The binder covers a stretch of β-strands and adjoining loops on 5-hydroxyisourate hydrolase, a surface where exposed leucines and isoleucines lie among histidines, serines and threonines, next to the target's C-terminal tail. The binder itself is a helical miniprotein of 78 residues. All structures and binding effects described here are computed, and none has been measured.

Target sequence: MSIGHQQLIQQHLQGTTESNQGMSEGSVNQLTTHVLNIAEGIPAKGLTMTLLRHDSTQGKWVQMSRSVTNEDGRCPGLLRGEALCAGTYQLRFDTGDYWKQMHKETFYPYVEIVFTITDLKQKYHVPLLLSPFSYTTYRGS

Starting binder sequence: SLAATLRMLMIILEDKWDHSYRNLSEREKEYLRRLMELVRQGKLEELIELAREAAEEVPEDPLFQMFLQAAEVMAAAQ

Computed backbone of the complex, before any changes:
């Protein structure tokens, strides 16, 4: 194997993308979230969320993945290793079930955050700051 | 607890710093640095006052108002 091939394979195995090695859209975590229970000051562990993409030809939402937040309130690999595509997306957070397990009532049986992605060279961070009767989100990267 | 509140507030500030979809202005950066320092010092009341100032002085950055609201909710839950 030539020196150039070994260098390309080595860089790929180390997870580093450089110059012309076939830039992967697999910049890890191009679409991320972070769920924080701000009423209790803890990450929201064990919260089920679903990522959906709008299929404009059928006029319906198609499920892309379903994940449960980890101990840090995050869902690594939300895209399941798939490349990010342009489109309209929804993150659906099963907040009612979360609060029920915490033995608290909530105004929000679930929360849906809809957003559009057009620039595929950016990262998108869509966190949820959650209370029983209020929530906040914003767009980061 | 206070410690958990401060840890959560630092996470929010770090998310803003690390995940801004646009370049932060120098004014935004200065407020973020000051807010982070107050979190490290455990000064929750001063943190809320500075966040209120930032929201008023940099109204074009909605995250200072969002941070203020989160801090006030967490402080009230103490």
């Amino acid at each position: 194997m030539s020196i150039g091939h070994q260098q390309l394979i080595q860089q790929h195995l180390q997870g580093t993308t450089e110059s012309n090695q076939g830039m992967s859209e697999g910049s890890v975590n191009q679409l991320t979230t972070h769920v924080l229970n701000i009423a209790e000051g803890i990450p929201a562990k064990g919260l089920t969320m679903t990522l959906l993409r709008h299929d404009s030809t059928q006029g319906k939402w198609v499920q892309m993945s379903r994940s449960v937040t980890n101990e840090d309130g995050r869902c690594p690999g939300l895209l399941r290793g798939e490349a990010l595509c342009a489109g309209t997306y929804q993150l659906r957070f099963d907040t009612g079930d979360y609060w029920k397990q915490m033995h608290k009532e909530t105004f929000y049986p679930y929360v849906e955050i809809v957003f559009t992605i057009t620039d595929l060279k950016q990262k998108y961070h869509v966190p949820l700051l959650l209370s029983p009767f209020s929530y906040t989100t914003y767009r980061g990267s | 607890s206070l410690a958990a509140t401060l840890r959560m507030l630092m996470i929010i500030l770090e998310d803003k710093w690390d995940h801004s979809y646009r370049n932060l202005s120098e004014r935004e950066k200065e407020y973020l640095r000051r807010l982070m320092e107050l979190v490290r010092q455990g000064k929750l009341e001063e943190l809320i006052e500075l966040a209120r100032e930032a929201a008023e002085e940099v109204p074009e950055d909605p995250l200072f108002q969002m941070f203020l609201q989160a801090a006030e909710v967490m402080a009230a839950a103490q």

The binder meets the target through helices 1 and 4. Each variant is compared with the parent sequence, meaning the best design up to that point.

## Variant 1: Met66Ala

With Met66Ala in place, the starting sequence is predicted to be far outperformed as a binder. In helix 4, methionine lies against target Thr136 and Tyr138, whereas alanine touches only Tyr138. Helix 1 adjusts too: binder Asp15 settles against target His34 and His125, and binder Ser20 hydrogen-bonds to the backbone of target Gly140, although binder Met8, His19 and Tyr21 give up contacts. The smaller side chain may let the whole binder seat more comfortably. Met66Ala is carried forward.

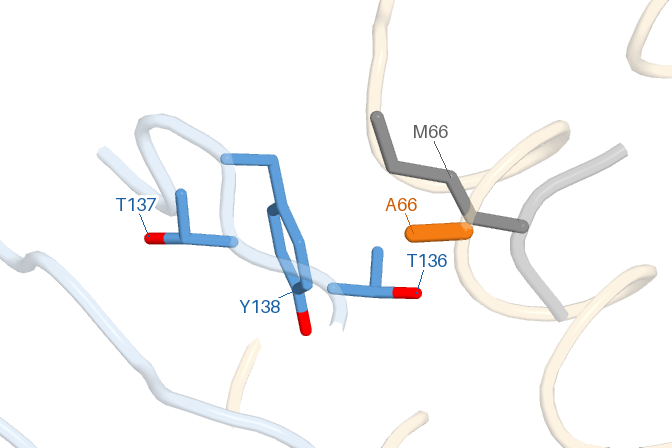
Met66Ala beside target Thr136, Thr137 and Tyr138, with the old side chain in gray, the new one in orange and target residues in blue. Throughout, dashed lines are the polar contacts of just the one model drawn; some don't hold up in repeat predictions, and the text doesn't count them.

## Variant 2: Ala4Leu

Relative to the parent sequence, Ala4Leu gives a much poorer predicted binder. Alanine, early in helix 1, grazes target Glu40 and Gly41. Leucine grazes only Gly41, and binder Ser20 loses its hydrogen bond to target Gly140. A larger hydrophobic group seems ill suited to this spot beside an acidic residue.

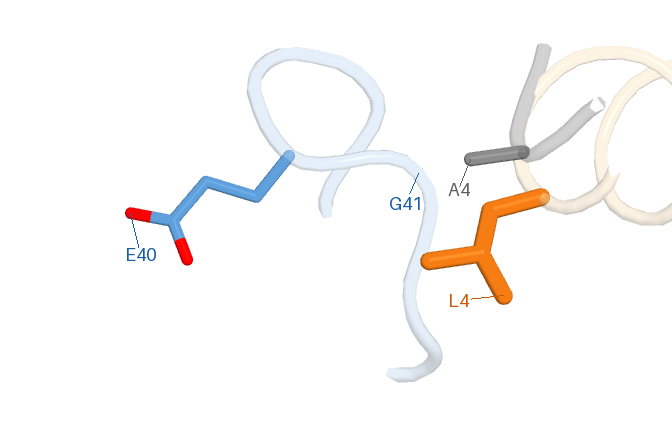
Ala4Leu with target Glu40 and Gly41.

## Variant 3: Pro62Leu

The sequence containing Pro62Leu is expected to bind far more loosely. Proline in helix 4 rests against target Tyr138, but leucine finds no lasting partner. The binder moves, gaining contacts with target Leu36, Pro43 and Ser134 while its Asp15 stops packing against target His125. These gains apparently cannot replace the fit of proline against an aromatic ring.

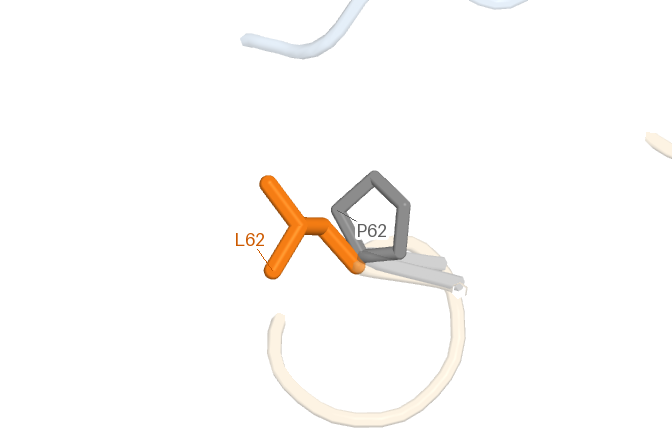
Pro62Leu, with the old binder laid onto the new pose and no target residue near enough to draw.

## Variant 4: Val73Gln

The modelled interface after Val73Gln is plausibly more stable. Valine in helix 4 packs against target Ile38, whereas glutamine hydrogen-bonds to target Ser131. The longer side chain's amide suits a serine hydroxyl, and this seems to outweigh the loss of a hydrogen bond between binder Gln69 and target Thr136. Val73Gln joins the parent sequence.

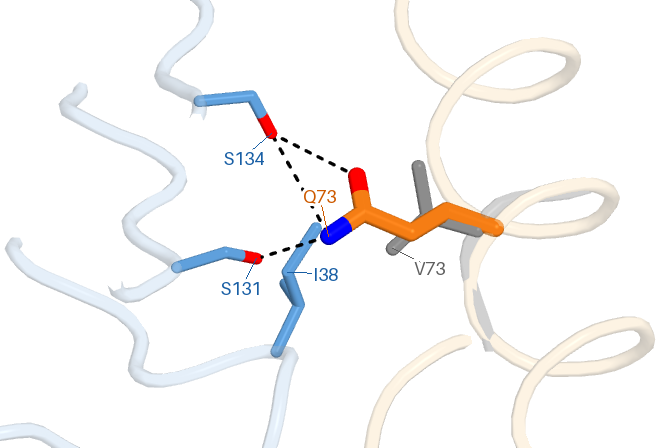
Val73Gln with target Ile38, Ser131 and Ser134, the old binder laid onto the new pose.

## Variant 5: Asp18Ser

The computation places Asp18Ser far below the parent sequence. Neither aspartate nor serine at this helix 1 position keeps in contact with the target, so the contacts leave the result unexplained.

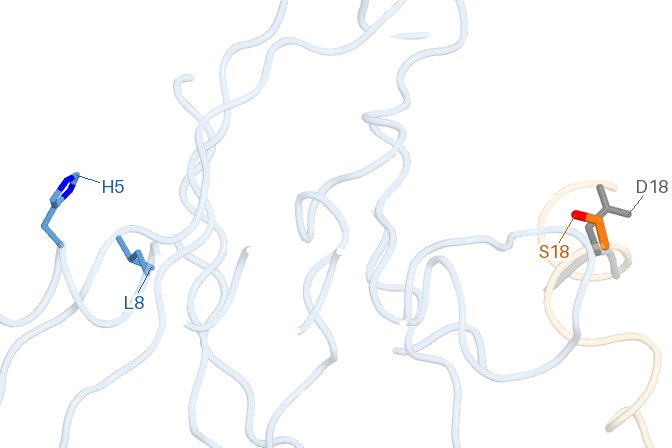
Asp18Ser with target His5 and Leu8.

## Variant 6: Gln73Phe

According to the prediction, Gln73Phe makes the binder much worse at holding the target. The ring lies against target Ile38, Ala39 and Ser131, but cannot form glutamine's hydrogen bond to Ser131. Since both valine and phenylalanine trail glutamine, polar pairing probably matters more here than hydrophobic coverage.

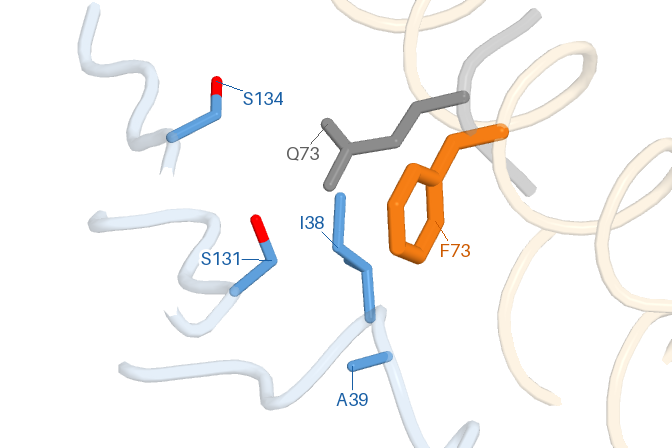
Gln73Phe with target Ile38, Ala39, Ser131 and Ser134.

## Variant 7: Lys29Trp

If Lys29Trp is introduced, the parent sequence is expected to remain the better binder. The position lies in helix 2, and neither residue engages the target consistently. The binder's placement changes, but no direct contact accounts for the decline.

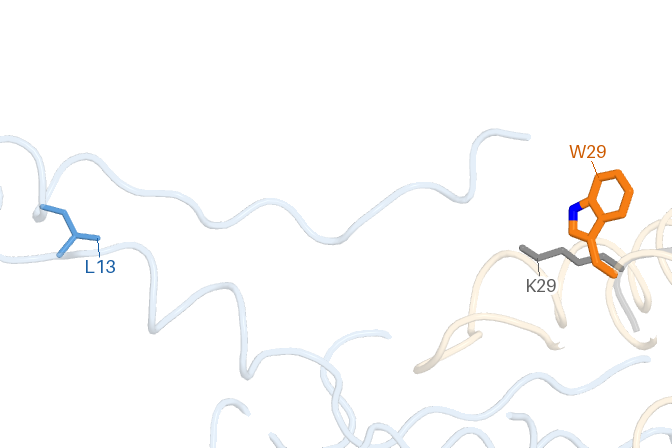
Lys29Trp with target Leu13.

## Variant 8: Ala4Lys

Compared with the parent sequence, Ala4Lys yields a better predicted binder. Like alanine, lysine brushes target Glu40 and Gly41, and in a shifted pose it also skims Ile42. Its positive charge may be drawn toward Glu40, which would explain the contrast with leucine, although no salt bridge is seen. Ala4Lys is retained alongside Met66Ala/Val73Gln.

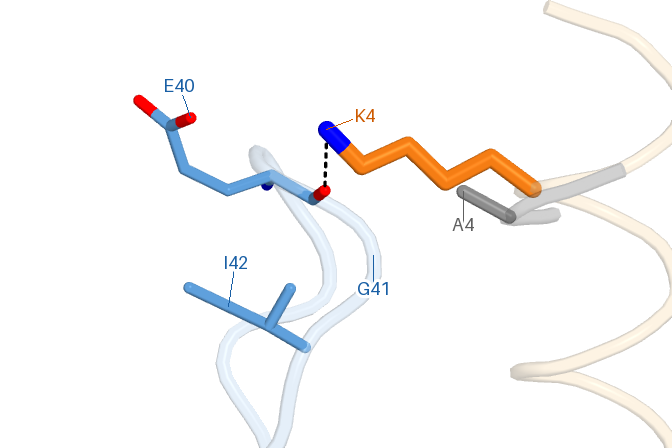
Ala4Lys with target Glu40, Gly41 and Ile42.

## Variant 9: Asp18His

The sequence carrying Asp18His is predicted to bind much more loosely. Histidine, like aspartate, has no persistent target partner. Both replacements at this position remove a negative charge, which might matter to the binder's own structure or to longer-range attraction, but the contacts cannot settle this.

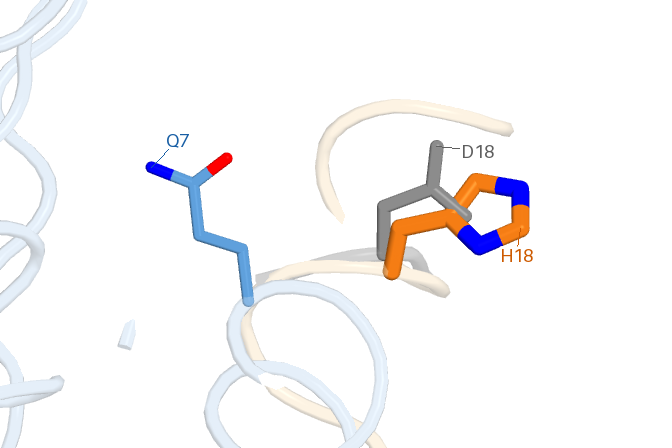
Asp18His with target Gln7.

## Variant 10: Ile11His

After Ile11His, the modelled interface is plausibly far less stable. Isoleucine in helix 1 packs against target Leu36, while histidine only grazes target His34. The binder shifts, and its Lys16 gains a hydrogen bond to the backbone of target Gly140, seemingly poor compensation for the lost hydrophobic pairing.

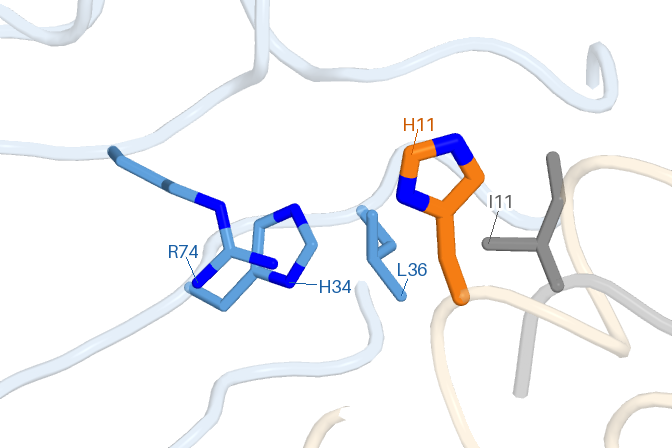
Ile11His with target His34, Leu36 and Arg74.

## Variant 11: Ile12Ala

In predicted binding, Ile12Ala falls far below the parent sequence. Isoleucine in helix 1 sits against target Leu129, and alanine is probably too short to fill that space. The variant cannot be placed reliably on the target, however, so its contacts are unknown.

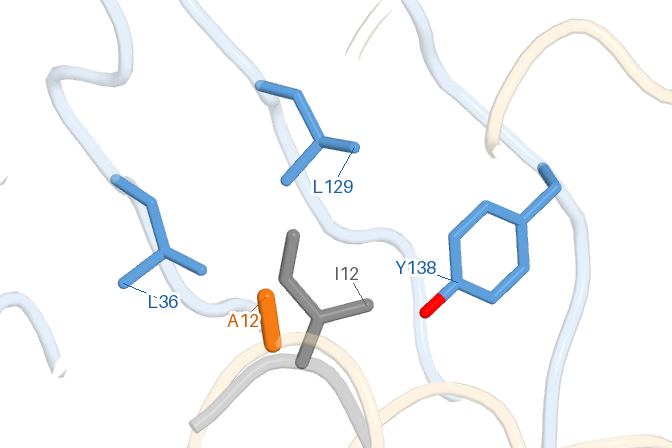
Ile12Ala with target Leu36, Leu129 and Tyr138.

## Variant 12: Ala66Glu

The prediction is that Ala66Glu leaves the binder much worse at holding the target. Glutamate still touches target Tyr138, but the pose changes and binder Pro62 and Leu63 both leave that ring. Binder Ser20 also loses its bond to target Gly140, while binder Asp15 and His19 gain hydrogen bonds to target Tyr138 and Ser141, respectively. A longer, charged side chain appears to disrupt the packing around the tyrosine.

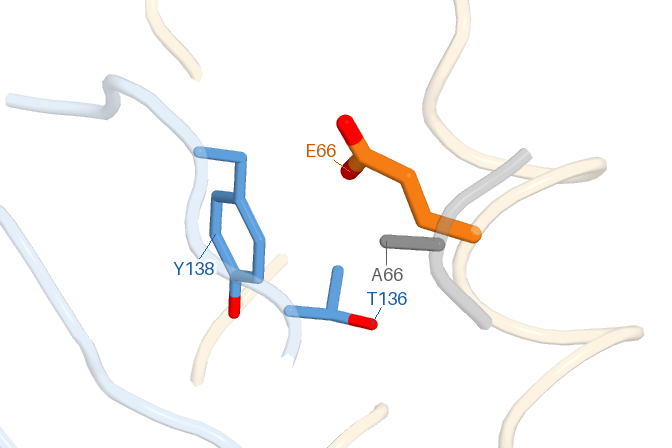
Ala66Glu with target Thr136 and Tyr138.

## Variant 13: Ala66Ile

If Ala66Ile is made, the parent sequence stays the better binder in the prediction. Isoleucine reaches target Thr136 as well as Tyr138, as methionine does. The binder moves, parting its Ile12 from target Leu129 and its Pro62 from target Tyr138. With methionine, glutamate and isoleucine all behind alanine, size is the likely common problem.

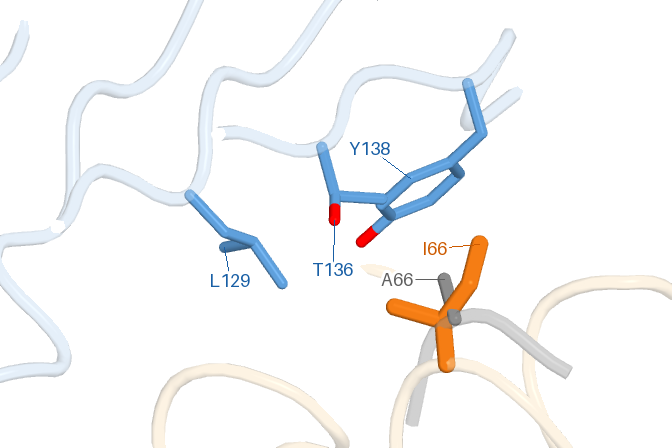
Ala66Ile with target Leu129, Thr136 and Tyr138.

## Variant 14: His19Val

Relative to the parent sequence, His19Val gives a roughly equivalent predicted binder. Valine preserves the packing of this helix 1 position against target His125 and adds target Ser141 as the pose shifts. The imidazole ring thus seems dispensable, but the parent sequence keeps histidine.

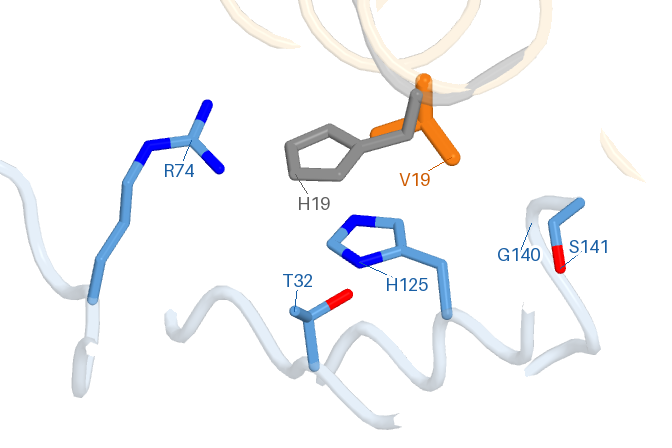
His19Val with target His125, Gly140 and Ser141 among the residues drawn.

## Variant 15: Ile11Tyr

The sequence with Ile11Tyr is computed to bind far more loosely. Tyrosine keeps isoleucine's contact with target Leu36 and adds His34 and Pro43, but the binder is displaced and its Met8 loses target Ile38. Taken with histidine, this suggests that the site suits a compact aliphatic group better than a polar aromatic one.

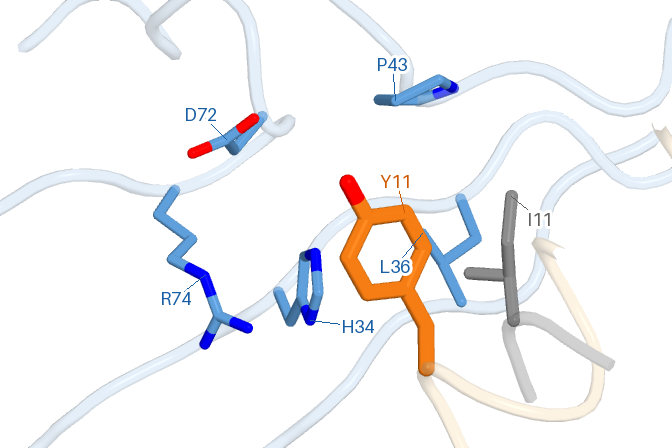
Ile11Tyr with target His34, Leu36, Pro43, Asp72 and Arg74.

## Variant 16: Arg22Ser

The predicted interface after Arg22Ser is plausibly less stable. Neither side chain at this helix 1 position holds a target contact, yet binder Ile12 comes away from target Leu129. The effect may therefore be indirect.

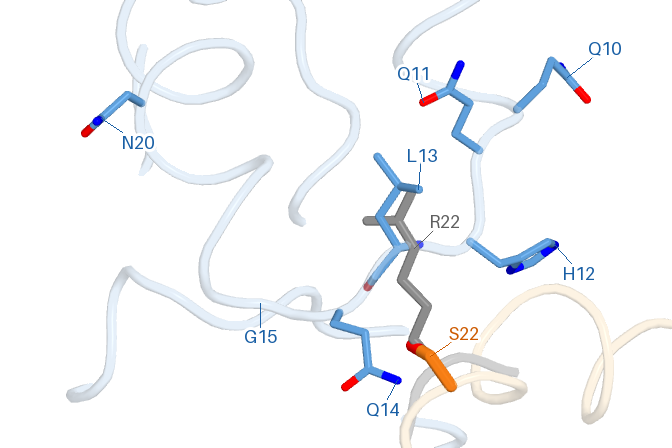
Arg22Ser with target Gln10 through Gly15 and Asn20.

## Variant 17: Trp17Thr

The calculation ranks Trp17Thr below the parent sequence. Neither residue, again in helix 1, makes sustained contact with the target. The binder repositions, but the contacts offer no clear cause.

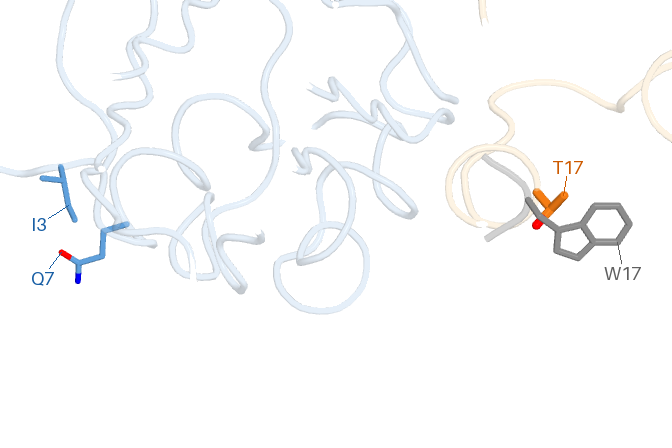
Trp17Thr with target Ile3 and Gln7.

## What the target asks of a binder

The best design of the series carries Ala4Lys/Met66Ala/Val73Gln. It is predicted to bind far better than the starting sequence, and its interface is modelled with confidence.

Final binder sequence: SLAKTLRMLMIILEDKWDHSYRNLSEREKEYLRRLMELVRQGKLEELIELAREAAEEVPEDPLFQAFLQAAEQMAAAQ

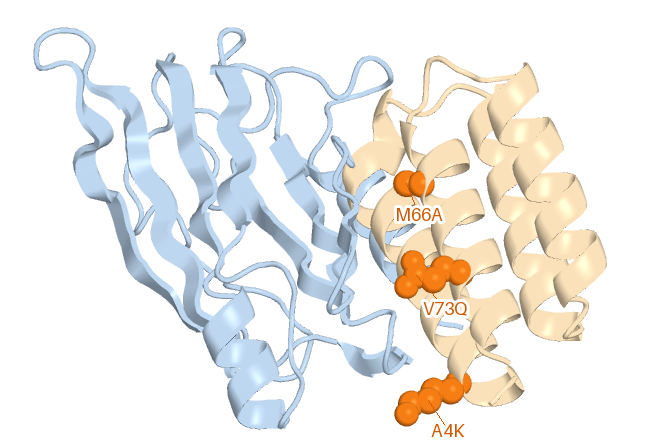
The final complex, with the target in pale blue, the binder in pale orange and the side chains that differ from the start as orange spheres.

On binder helix 1, the predictions favor an aliphatic face, with Ile11 against target Leu36 and Ile12 against target Leu129. Binder Met8 extends this face over target Leu36, Ile38, Gly41 and Ile42. Binder Asp15 hydrogen-bonds to target His34 and His125 and forms a salt bridge with Arg74, while binder Ser20 bonds to the backbone of target Gly140, though no variant tests positions 8, 15 or 20. Lysine is preferred at position 4, near target Glu40, and position 19 accepts histidine or valine against target His125.

On helix 4, the predictions favor Pro62 and a small residue at 66, which gather with Leu63 around target Tyr138. Position 73 does best with glutamine as a hydrogen-bond partner for target Ser131, while binder Met74 covers target Ile38.

The predictions disfavor bulk at binder position 66, polar rings at 11, truncation at 12, leucine at 4 or 62, and hydrophobic residues at 73. They also favor keeping binder Trp17, Asp18, Arg22 and Lys29, although these lack persistent target contacts. On this surface, a side chain that touches more of the target often fares worse than one that leaves the neighboring contacts intact.